Target, a cyclophilin-like domain-containing protein from Gemmiger sp. An120: MRKWFAISLAALVFLTGCADSASTLPALAEVSSSMEQSSPESAADVSEEETEMKLLVQIGDKTFTARWENNAAARALAERAADSAVTVELRDYGGFEKVGSLGENLPADDRQLTTQTGDIVLYNGNQIVLFYGSNSWSYTPLGHIEDLTGWKEALGKGDVTVRFSAME

Starting binder, an 84-residue minibinder: SVEEKAKELAKEFNEKLKKAESEEEMRALFQEVRRQFEALFEEYSKNLSPGEKEELFKKFLEMMFELSDKLMERIDEIEKEENQ

The predicted pose of the binder on its target:
């Protein structure tokens, strides 16, 4: 029974909560949201030889820009979307994500991830998932919505049709 | 059969969902049944061909969508009761 609490380290939680949580916890949150800022060194160095990919994500009358990943599955979907728009019918799943079949498998490379609002991931190699909440599961990351203004409202409560297309 | 076991999990979820008194509790029940379905899928898919595995996945996913629909209906009921 005590083995399950060996990592609880309740003392660390107290110290973090009591010791200027605004400066320490926000720094961790800033690291988590660094996807918005893209650490200058990392983003600049990594993308020097490769084209940074962005896609348009259309839901109803709203259009969003997603920063796109550079893994095999993400590239495969981006190439499809550049050739012609890719439309996916999504259903609500648990009240914090939308899930829909791509109709084919992509070359997935699943990793244990904790998602956040605006994440776009691949589930089971063939399901497109758009997050407006969070989950921890095995996914292949595809992209992330840059500006979340209106994102939750565009997804709404029910089923949605999402269209992926190239920037232009 | 694996399908019968999945239906038992779904039945248990629906029974617990009816008794749940808050949205937070209902969402926790959904995450529990989600984990149970995933564990069941991993157990039974080990010996399946790729085609059989994909068919089982589709059946489980559709069952989970049905449970998600029940979850959202129950959450809506509580919201309406609180607003009356």
């Amino acid at each position: 029974m005590r083995k399950w609490f060996a990592i609880s380290l309740a003392a660390l939680v107290f110290l973090t909560g009591c010791a200027d949580s605004a400066s320490t916890l926000p720094a961790l949150a800033e690291v988590s949201s660094s996807m918005e800022q893209s650490s200058p060194e990392s983003a600049a160095d990594v993308s020097e030889e490769e084209t940074e990919m962005k896609l348009l994500v259309q839901i109803g009358d709203k259009t969003f820009t997603a920063r796109w990943e550079n893994n095999a599955a993400a590239r495969a979907l981006a190439e499809r979307a550049a050739d012609s728009a890719v439309t996916v019918e999504l259903r609500d799943y648990g009240g914090f994500e939308k899930v829909g079949s791509l109709g084919e498998n992509l070359p997935a490379d699943d990793r244990q991830l904790t998602t956040q609002t605006g994440d776009i991931v691949l589930y089971n190699g063939n399901q497109i998932v758009l997050f407006y909440g969070s989950n921890s599961w095995s996914y292949t990351p595809l992209g992330h919505i840059e500006d979340l203004t209106g994102w939750k409202e565009a997804l709404g409560k029910g089923d949605v049709t999402v269209r992926f297309s190239a920037m232009e | 059969s694996v399908e019968e076991k999945a239906k038992e999990l779904a039945k248990e979820f629906n029974e617990k969902l009816k008794k749940a008194e808050s949205e937070e509790e209902m969402r926790a029940l959904f995450q529990e049944v989600r984990r149970q379905f995933e564990a069941l899928f991993e157990e039974y898919s080990k010996n399946l061909s790729p085609g059989e595995k994909e068919e089982l996945f589709k059946k489980f996913l559709e069952m989970m969508f049905e449970l998600s629909d029940k979850l959202m209906e129950r959450i809506d009921e509580i919201e309406k009761e609180e607003n009356q």

The site on the target combines strand residues Arg91, Asp92, Tyr93, Phe96, Val99, Tyr123, Asn126, Gln127 and Trp137 with loop residues Gly94, Gly95, Asn124, Ser134, Asn135 and Lys157. It offers aromatic surface, exposed glycine backbone, several amides and a positive charge at Arg91. The binder meets it with helices 2 and 3. In the starting model, binder Phe30, Phe57 and Phe65 cover much of the aromatic surface, while Glu62 forms a salt bridge with target Arg91.

All structures and outcomes here are computed: each effect comes from a structure prediction model's view of the interface, and no experiment has tested it. Each design is compared with the reference, the best design so far.

## Design 1: position 64

The substitution is p.Met64Gln, on binder helix 3. Met64 lies against target Tyr93, a contact without a hydrogen bond.

This design ranks better than the starting binder and becomes the reference. Gln64 keeps the contact with Tyr93 and adds a hydrogen bond to it, which probably helps because methionine's side chain offers no comparable polar group. Elsewhere, Gln31 loses Phe96 and Arg34 loses its salt bridge with target Glu97, so the gain has a cost.

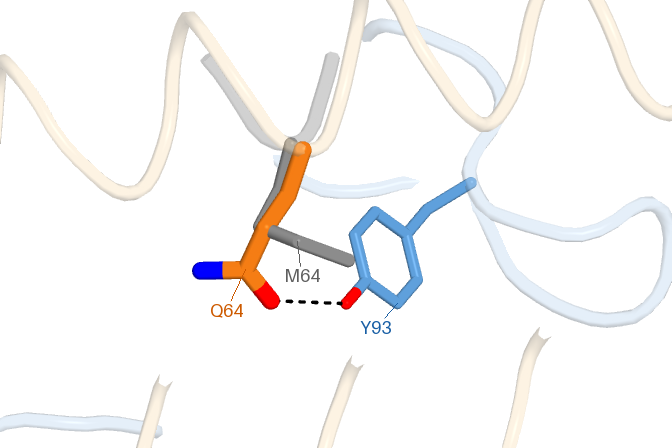
Binder p.Met64Gln beside target Tyr93, with the old side chain in gray, the new one in orange and the target in blue. Only one of the repeated predictions is pictured each time, with dashes for its possible hydrogen bonds; the text counts only contacts that most of the models share.

## Design 2: position 68

Next comes p.Ser68Gln, also on helix 3. Ser68 is a small residue whose side chain hydrogen-bonds to the backbone of target Gly94.

The substitution is predicted to be strongly deleterious, and Ser68 stays. The model gives no reliable placement for the variant, so its contacts cannot be read. Glutamine is also polar, so its larger size is the likelier problem.

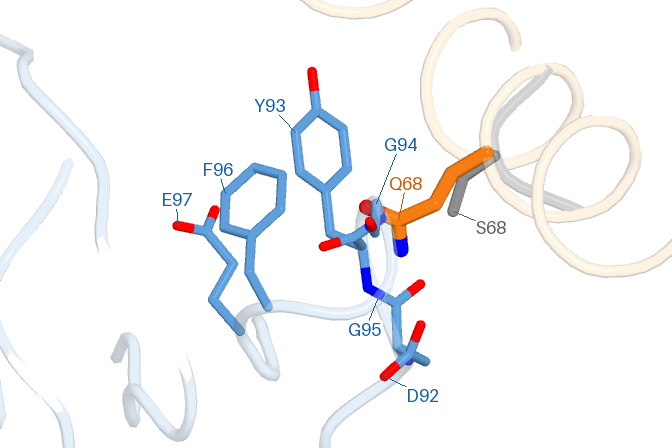
Binder p.Ser68Gln, laid onto the earlier design's pose, near target Asp92, Tyr93, Gly94, Gly95, Phe96 and Glu97.

## Design 3: positions 34, 61, 62 and 69

This design carries p.Arg34His/Leu61Glu/Glu62Val/Asp69Asn. In the reference, Arg34 hydrogen-bonds to target Tyr93 and Asn135 and touches Phe96. Leu61 only grazes Tyr93 and Gln127, Glu62 pairs with Arg91, and Asp69 lies at the edge of Arg91.

The combination is computed to be highly unfavorable, and none of it is kept. No dependable interface is modelled. Losing negative charge at both 62 and 69, near target Arg91, may contribute, but the four effects cannot be separated.

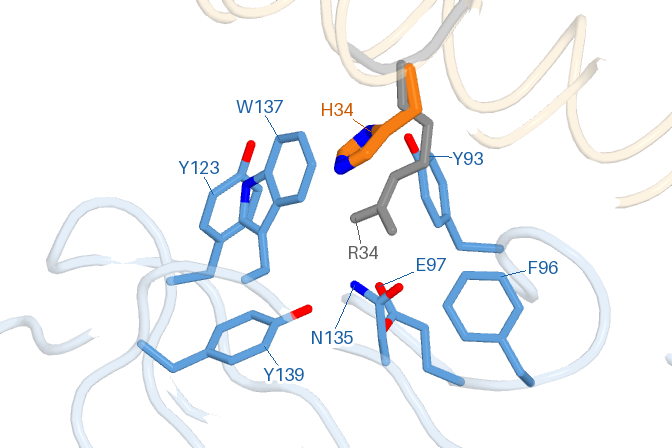
Binder p.Arg34His, laid onto the earlier design's pose, near target Tyr93, Phe96, Glu97, Tyr123, Asn135, Trp137 and Tyr139.

## Design 4: positions 34 and 64

Here p.Arg34Asp/Gln64Arg changes both helices. Arg34 has the contacts described above, and Gln64 hydrogen-bonds to target Tyr93.

The predicted effect is positive, and both substitutions enter the reference. Asp34 keeps a hydrogen bond to Tyr93 and now touches Trp137, giving up Asn135 and Phe96. Arg64 hydrogen-bonds to both Tyr93 and Tyr123. Arginine's greater length plausibly helps it engage both tyrosines, though the pair shares the credit.

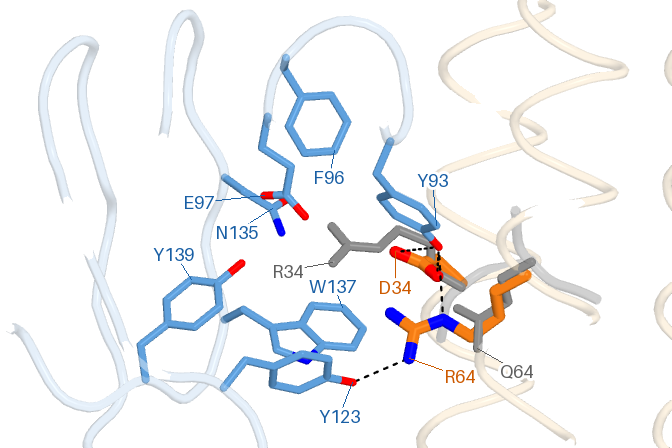
Binder p.Arg34Asp/Gln64Arg near target Tyr93, Phe96, Glu97, Tyr123, Asn135, Trp137 and Tyr139.

## Design 5: positions 15, 31, 71 and 72

The substitutions are p.Glu15Ala/Gln31Asp/Leu71Tyr/Met72Thr. Neither Glu15 nor Gln31 holds a lasting contact with the target. Leu71 rests on target Gly94, and Met72 on Gly95.

The design ranks better, so all four changes are carried forward. Tyr71 stays on Gly94, Thr72 moves to Gly94, and Asp31 just reaches Asn135. The largest rearrangement is at unchanged Arg27: it leaves the Gly94 backbone, touches Phe96, and hydrogen-bonds to Asn135 and the Ser134 backbone. This new polar network may account for part of the gain, but no single substitution can be credited.

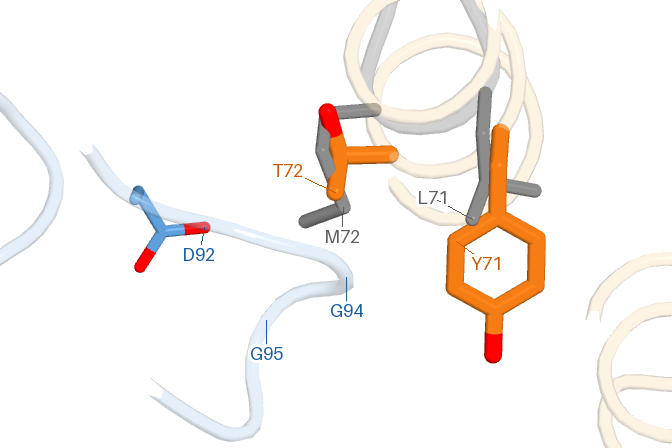
Binder p.Leu71Tyr and p.Met72Thr near target Asp92, Gly94 and Gly95.

## Design 6: positions 34, 61, 71 and 72

This design tests p.Asp34Gly/Leu61Phe/Tyr71Leu/Thr72Met, restoring the starting residues at 71 and 72. Asp34 hydrogen-bonds to target Tyr93 and touches Trp137, Leu61 grazes Gln127, and Tyr71 and Thr72 both meet Gly94.

It ranks far worse, and the reference is unchanged. The binder shifts in the model. Phe61 gains contact with Val99, Tyr123 and Gln127, but Gly34 contributes nothing lasting, and Arg27 returns to the Gly94 backbone, losing Phe96, Ser134 and Asn135. Losing that Arg27 network may outweigh the added aromatic contact.

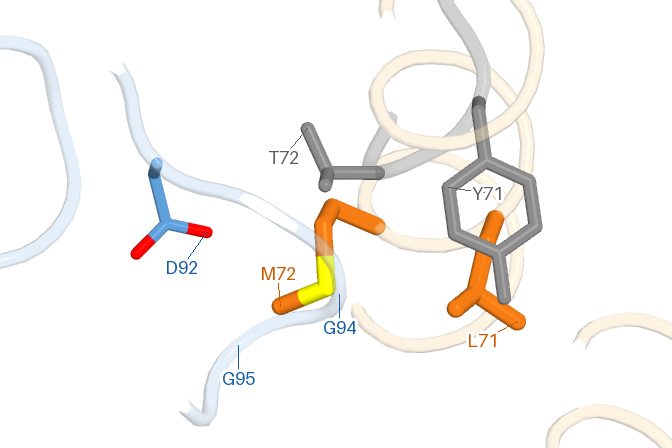
Binder p.Tyr71Leu and p.Thr72Met near target Asp92, Gly94 and Gly95.

## Design 7: positions 27, 34, 57 and 65

Now p.Arg27Glu/Asp34Glu/Phe57Asn/Phe65His is introduced. Arg27 and Asp34 have the contacts just described for the reference. Phe57 covers target Tyr123, Asn124 and Gln127, while Phe65 lies against Arg91, Tyr93 and Val99.

The set is predicted to be severely deleterious and is dropped. The model does not settle on a trustworthy interface. Replacing two phenylalanines with more polar residues likely weakens hydrophobic contact, although the other changes may also matter.

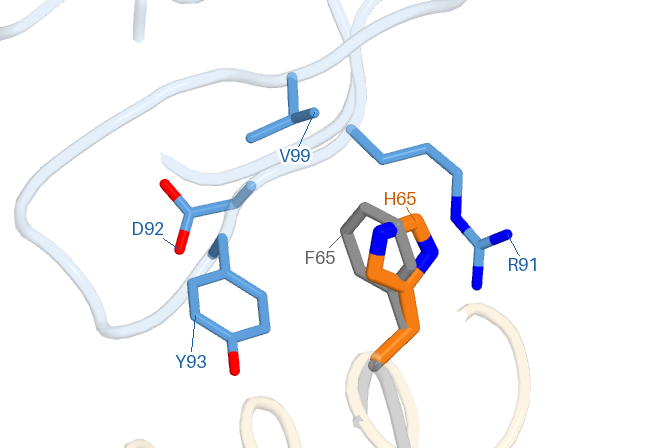
Binder p.Phe65His, laid onto the earlier design's pose, near target Arg91, Asp92, Tyr93 and Val99.

## Design 8: positions 7, 34, 38 and 64

The combination is p.Lys7Glu/Asp34Ala/Glu38Asp/Arg64Met. Lys7 is away from the target. Asp34 bonds to target Tyr93 and touches Trp137, Glu38 also touches Trp137, and Arg64 bonds to Tyr93 and Tyr123.

The overall effect is computed to be neutral, so the reference stays. Ala34 and Asp38 remain against Trp137, and Met64 remains against Tyr93. The pose shifts, and Glu54 loses its hydrogen bonds to Asn124 and Asn126. The contacts do not explain why losing so many polar interactions costs so little; compensation among the changes is possible.

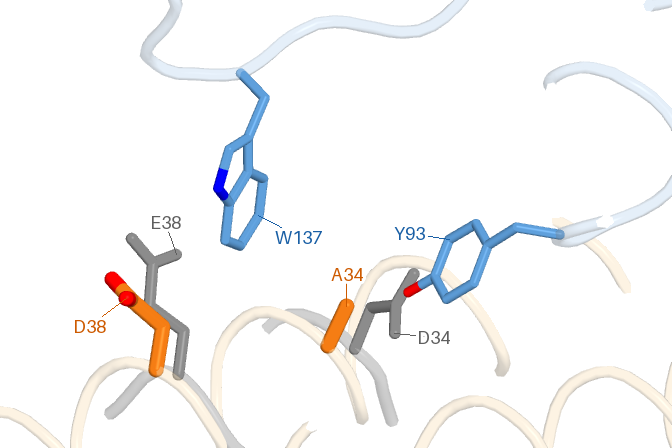
Binder p.Asp34Ala and p.Glu38Asp near target Tyr93 and Trp137.

## Design 9: positions 30, 54, 62 and 64

The substitutions are p.Phe30Glu/Glu54Lys/Glu62Lys/Arg64Asn. Phe30 covers target Tyr93, Gly94 and Phe96. Glu54 hydrogen-bonds to Asn124 and Asn126, Glu62 pairs with Arg91, and Arg64 bonds to both tyrosines.

The predicted effect is strongly negative, and all four are rejected. No credible set of new contacts emerges. Lys62 would place a positive charge near positive Arg91, a likely source of repulsion, but its share of the loss is unknown.

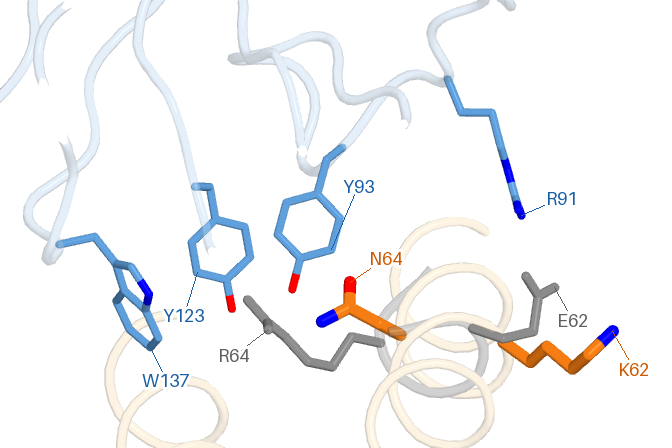
Binder p.Glu62Lys and p.Arg64Asn, laid onto the earlier design's pose, near target Arg91, Tyr93, Tyr123 and Trp137.

## Design 10: positions 65 and 68

Here p.Phe65Trp/Ser68Met enlarges two neighboring helix 3 contacts. Phe65 touches target Arg91, Tyr93 and Val99. Ser68 touches Tyr93 and hydrogen-bonds to the Gly94 backbone.

This pair ranks far worse and is not retained. Its interface is too uncertain to interpret. Extra bulk at 68 is a plausible cause, in line with Ser68Gln, but the contribution of Trp65 remains unresolved.

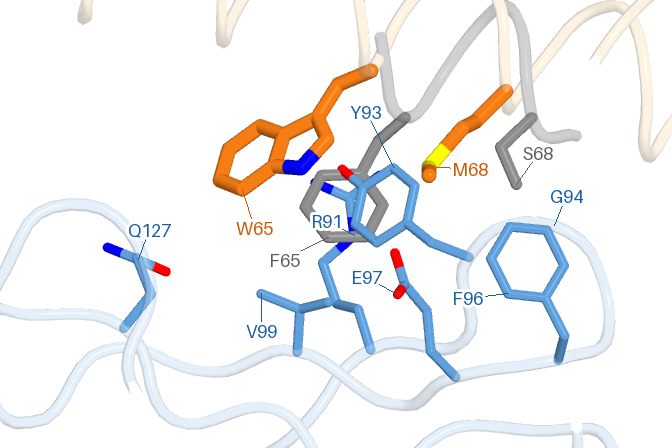
Binder p.Phe65Trp/Ser68Met near target Arg91, Tyr93, Gly94, Phe96, Glu97, Val99 and Gln127.

## Design 11: position 62

The single substitution p.Glu62Asp shortens the acidic side chain that forms a salt bridge with target Arg91.

It is predicted to be neutral, and Glu62 remains in the reference. Asp62 makes no lasting contact, probably because it is shorter. The salt bridge therefore appears dispensable in the model, at least when the negative charge is kept.

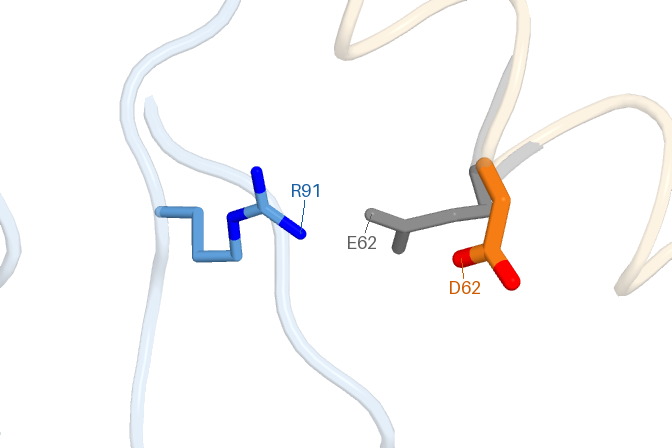
Binder p.Glu62Asp near target Arg91.

## Design 12: position 61

Next is p.Leu61Met, exchanging one hydrophobic residue for another. Leu61 has only a marginal contact with target Gln127.

The result is about level with the reference, which keeps Leu61. Met61 makes an equally slight contact with Tyr123. Glu54 loses both asparagine hydrogen bonds and Phe65 loses Val99, yet the outcome hardly changes. Similar hydrophobic character at 61 may help explain the tolerance.

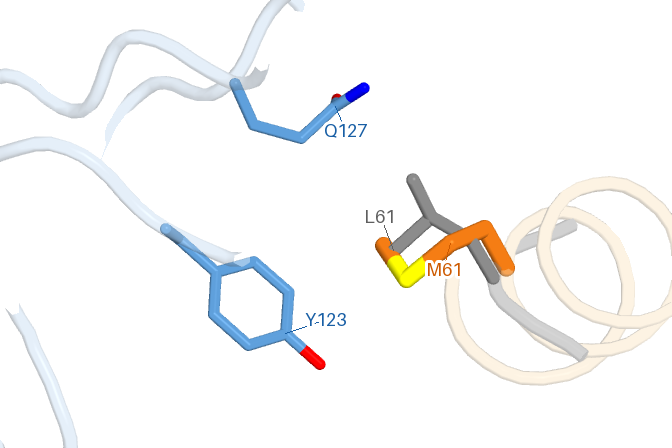
Binder p.Leu61Met near target Tyr123 and Gln127.

## Design 13: position 27

The substitution p.Arg27Met tests helix 2 on its own. Arg27 touches target Phe96 and hydrogen-bonds to Asn135 and the Ser134 backbone.

It is computed to be unfavorable, so Arg27 is kept. Met27 has no stable target contact, and Thr72 also loses Gly94. Methionine cannot replace arginine's charged, hydrogen-bonding group, which likely explains much of the decline.

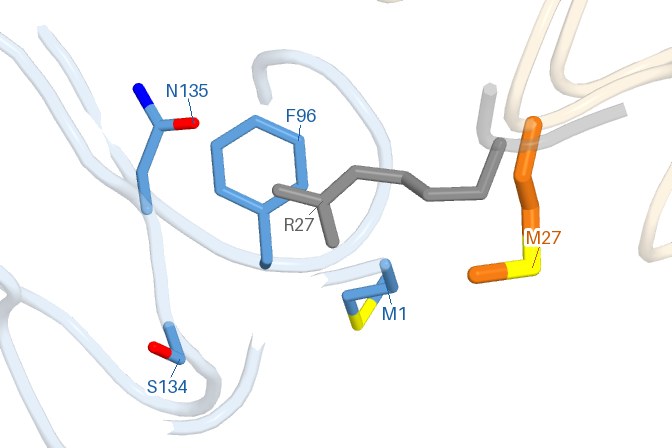
Binder p.Arg27Met near target Met1, Phe96, Ser134 and Asn135.

## Design 14: positions 34, 38, 64 and 71

This design combines p.Asp34His/Glu38Asp/Arg64Met/Tyr71Val. Asp34 and Glu38 both touch target Trp137, with Asp34 also bonding to Tyr93. Arg64 bonds to Tyr93 and Tyr123, and Tyr71 rests on Gly94.

It ranks far worse, leaving the reference intact. His34 keeps its Tyr93 bond and touches Trp4 as well as Trp137, but Val71 loses Gly94. The pose shifts, and Arg27 trades its Ser134 and Asn135 bonds for the Gly95 backbone. Since Asp38 and Met64 also occur in the neutral Design 8, His34, Val71 or their combination with the rest is the likelier source of trouble.

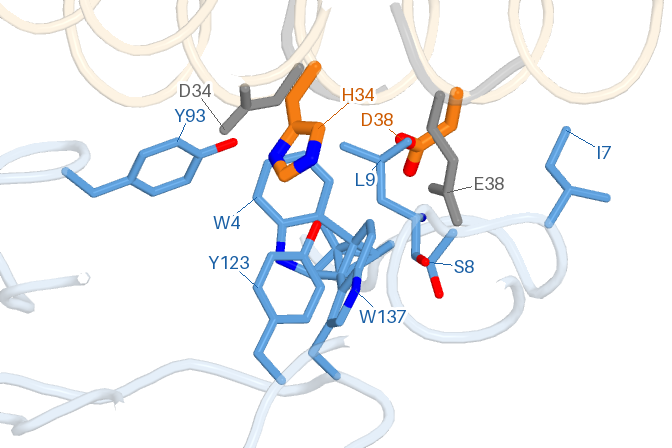
Binder p.Asp34His and p.Glu38Asp, with the old binder laid onto the new pose, near target Trp4, Ile7, Ser8, Leu9, Tyr93, Tyr123 and Trp137.

## Design 15: positions 27 and 30

The pair p.Arg27Glu/Phe30Gly alters helix 2. Arg27 engages target Phe96, Ser134 and Asn135, while Phe30 covers Tyr93, Gly94 and Phe96.

The predicted effect is strongly negative, and neither change is adopted. The new interface cannot be placed with confidence. Glycine removes the aromatic side chain at 30, a likely loss of hydrophobic contact, but reversing the charge at 27 may be just as important.

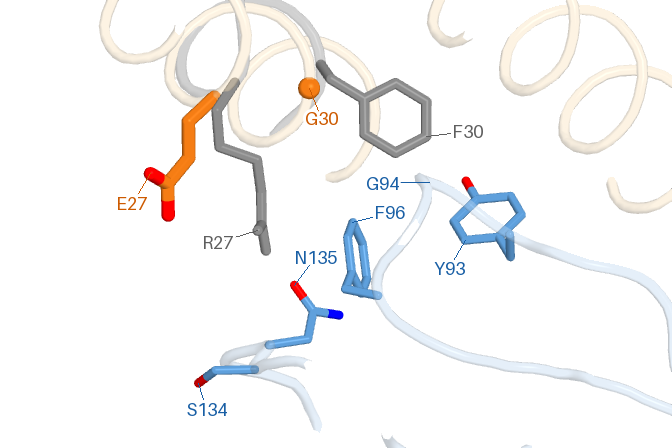
Binder p.Arg27Glu/Phe30Gly, laid onto the earlier design's pose, near target Tyr93, Gly94, Phe96, Ser134 and Asn135.

## Design 16: positions 62, 65, 68 and 71

The substitutions are p.Glu62Gln/Phe65Glu/Ser68Phe/Tyr71Thr. In order, the old residues pair with target Arg91; cover Arg91, Tyr93 and Val99; bond to the Gly94 backbone while touching Tyr93; and rest on Gly94.

The combination is predicted to be highly deleterious and is set aside. Its contacts are unresolved. Phe68 is much bulkier than serine, a plausible problem, though three other changes accompany it.

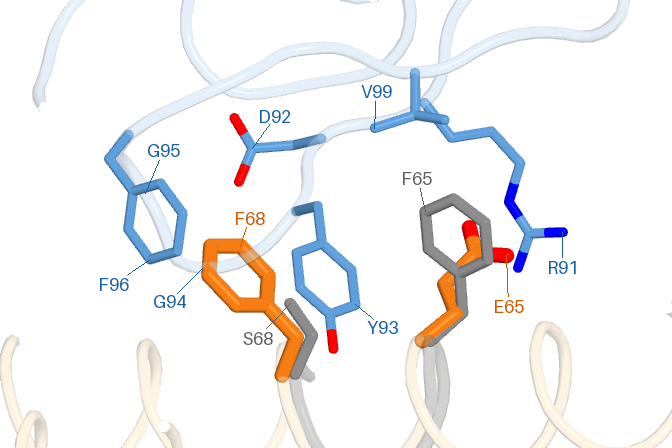
Binder p.Phe65Glu and p.Ser68Phe, laid onto the earlier design's pose, near target Arg91, Asp92, Tyr93, Gly94, Gly95, Phe96 and Val99.

## Design 17: position 54

Here p.Glu54Leu replaces an acidic residue that hydrogen-bonds to target Asn124 and Asn126.

The substitution is computed to be neutral, and Glu54 stays. Leu54 makes only a faint contact with Asn126. Losing the two hydrogen bonds seems to carry little net cost, perhaps because leucine's hydrophobic character compensates.

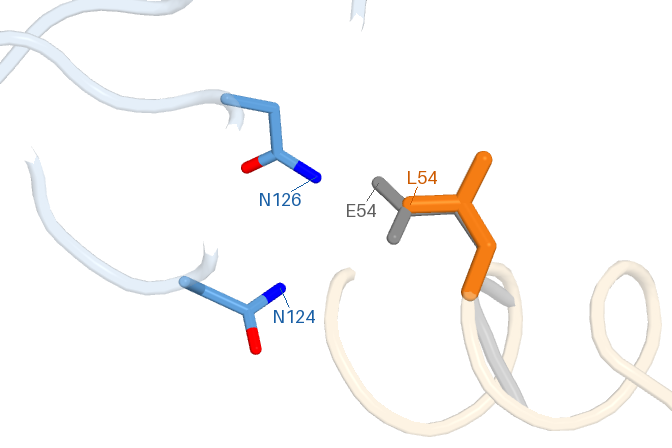
Binder p.Glu54Leu near target Asn124 and Asn126.

## Design 18: positions 27, 34, 57 and 68

The last set is p.Arg27Val/Asp34Met/Phe57Gln/Ser68Phe. It replaces Arg27's polar network, Asp34's contacts with target Tyr93 and Trp137, Phe57's cover over Tyr123, Asn124 and Gln127, and Ser68's bond to the Gly94 backbone.

It ranks far worse and is not carried forward. No reliable contacts replace the old ones. Valine cannot restore arginine's hydrogen bonds, a likely contributor, but the combined loss cannot be divided among the four positions.

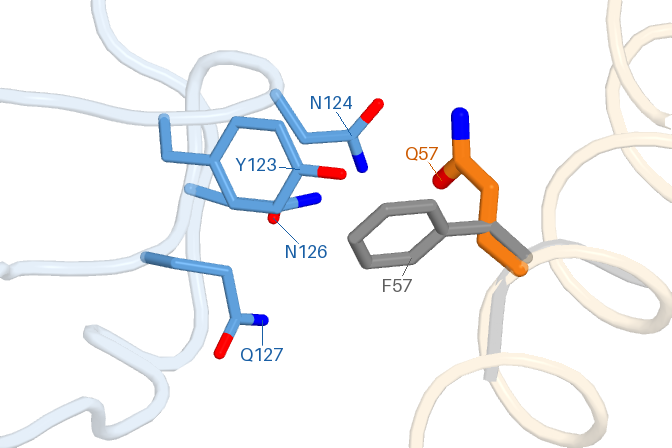
Binder p.Phe57Gln, laid onto the earlier design's pose, near target Tyr123, Asn124, Asn126 and Gln127.

## The best design

The reference set by Design 5 remains the best and is predicted to rank far better than the starting binder. Relative to that start, it carries p.Glu15Ala/Gln31Asp/Arg34Asp/Met64Arg/Leu71Tyr/Met72Thr.

Final binder: SVEEKAKELAKEFNAKLKKAESEEEMRALFDEVDRQFEALFEEYSKNLSPGEKEELFKKFLEMRFELSDKYTERIDEIEKEENQ

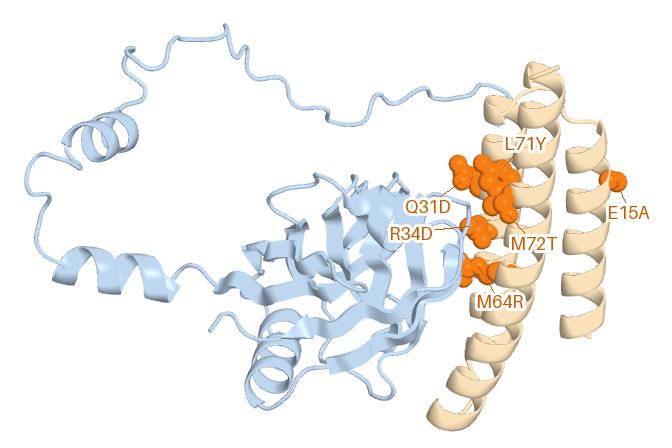
The whole final complex, with the target in pale blue, the binder in pale orange and side chains that differ from the start as orange spheres.

## What this target wants from a binder

The predictions favor a small residue at binder position 68, where serine meets target Tyr93 and the Gly94 backbone. Glutamine fails there alone, and methionine and phenylalanine appear only in failed combinations. They also favor arginine at 27, reaching Phe96, Ser134 and Asn135: methionine alone is worse, and designs with glutamate or valine fare worse still, though alongside other changes.

Phenylalanine at 30, 57 and 65 supplies the hydrophobic cover over the target's aromatic surface. Every design that replaces one of these ranks far worse, but always with other substitutions, so keeping them is prudent rather than proven necessary. Tyr71 and Thr72 belong to an improved combination, and their individual value is likewise unresolved.

Other positions are more forgiving. Position 64 favors glutamine over methionine in the starting context, and arginine works well with Asp34; methionine is nevertheless tolerated in one later combination. That same combination tolerates alanine at 34, so Asp34 is useful but not clearly essential. Glu54 can become leucine, Leu61 can become methionine, and Glu62 can become aspartate with little predicted change. Near target Arg91, it remains sensible to avoid positive charge at 62. Above all, the predictions favor preserving Ser68 and Arg27 and testing changes to the phenylalanines one at a time.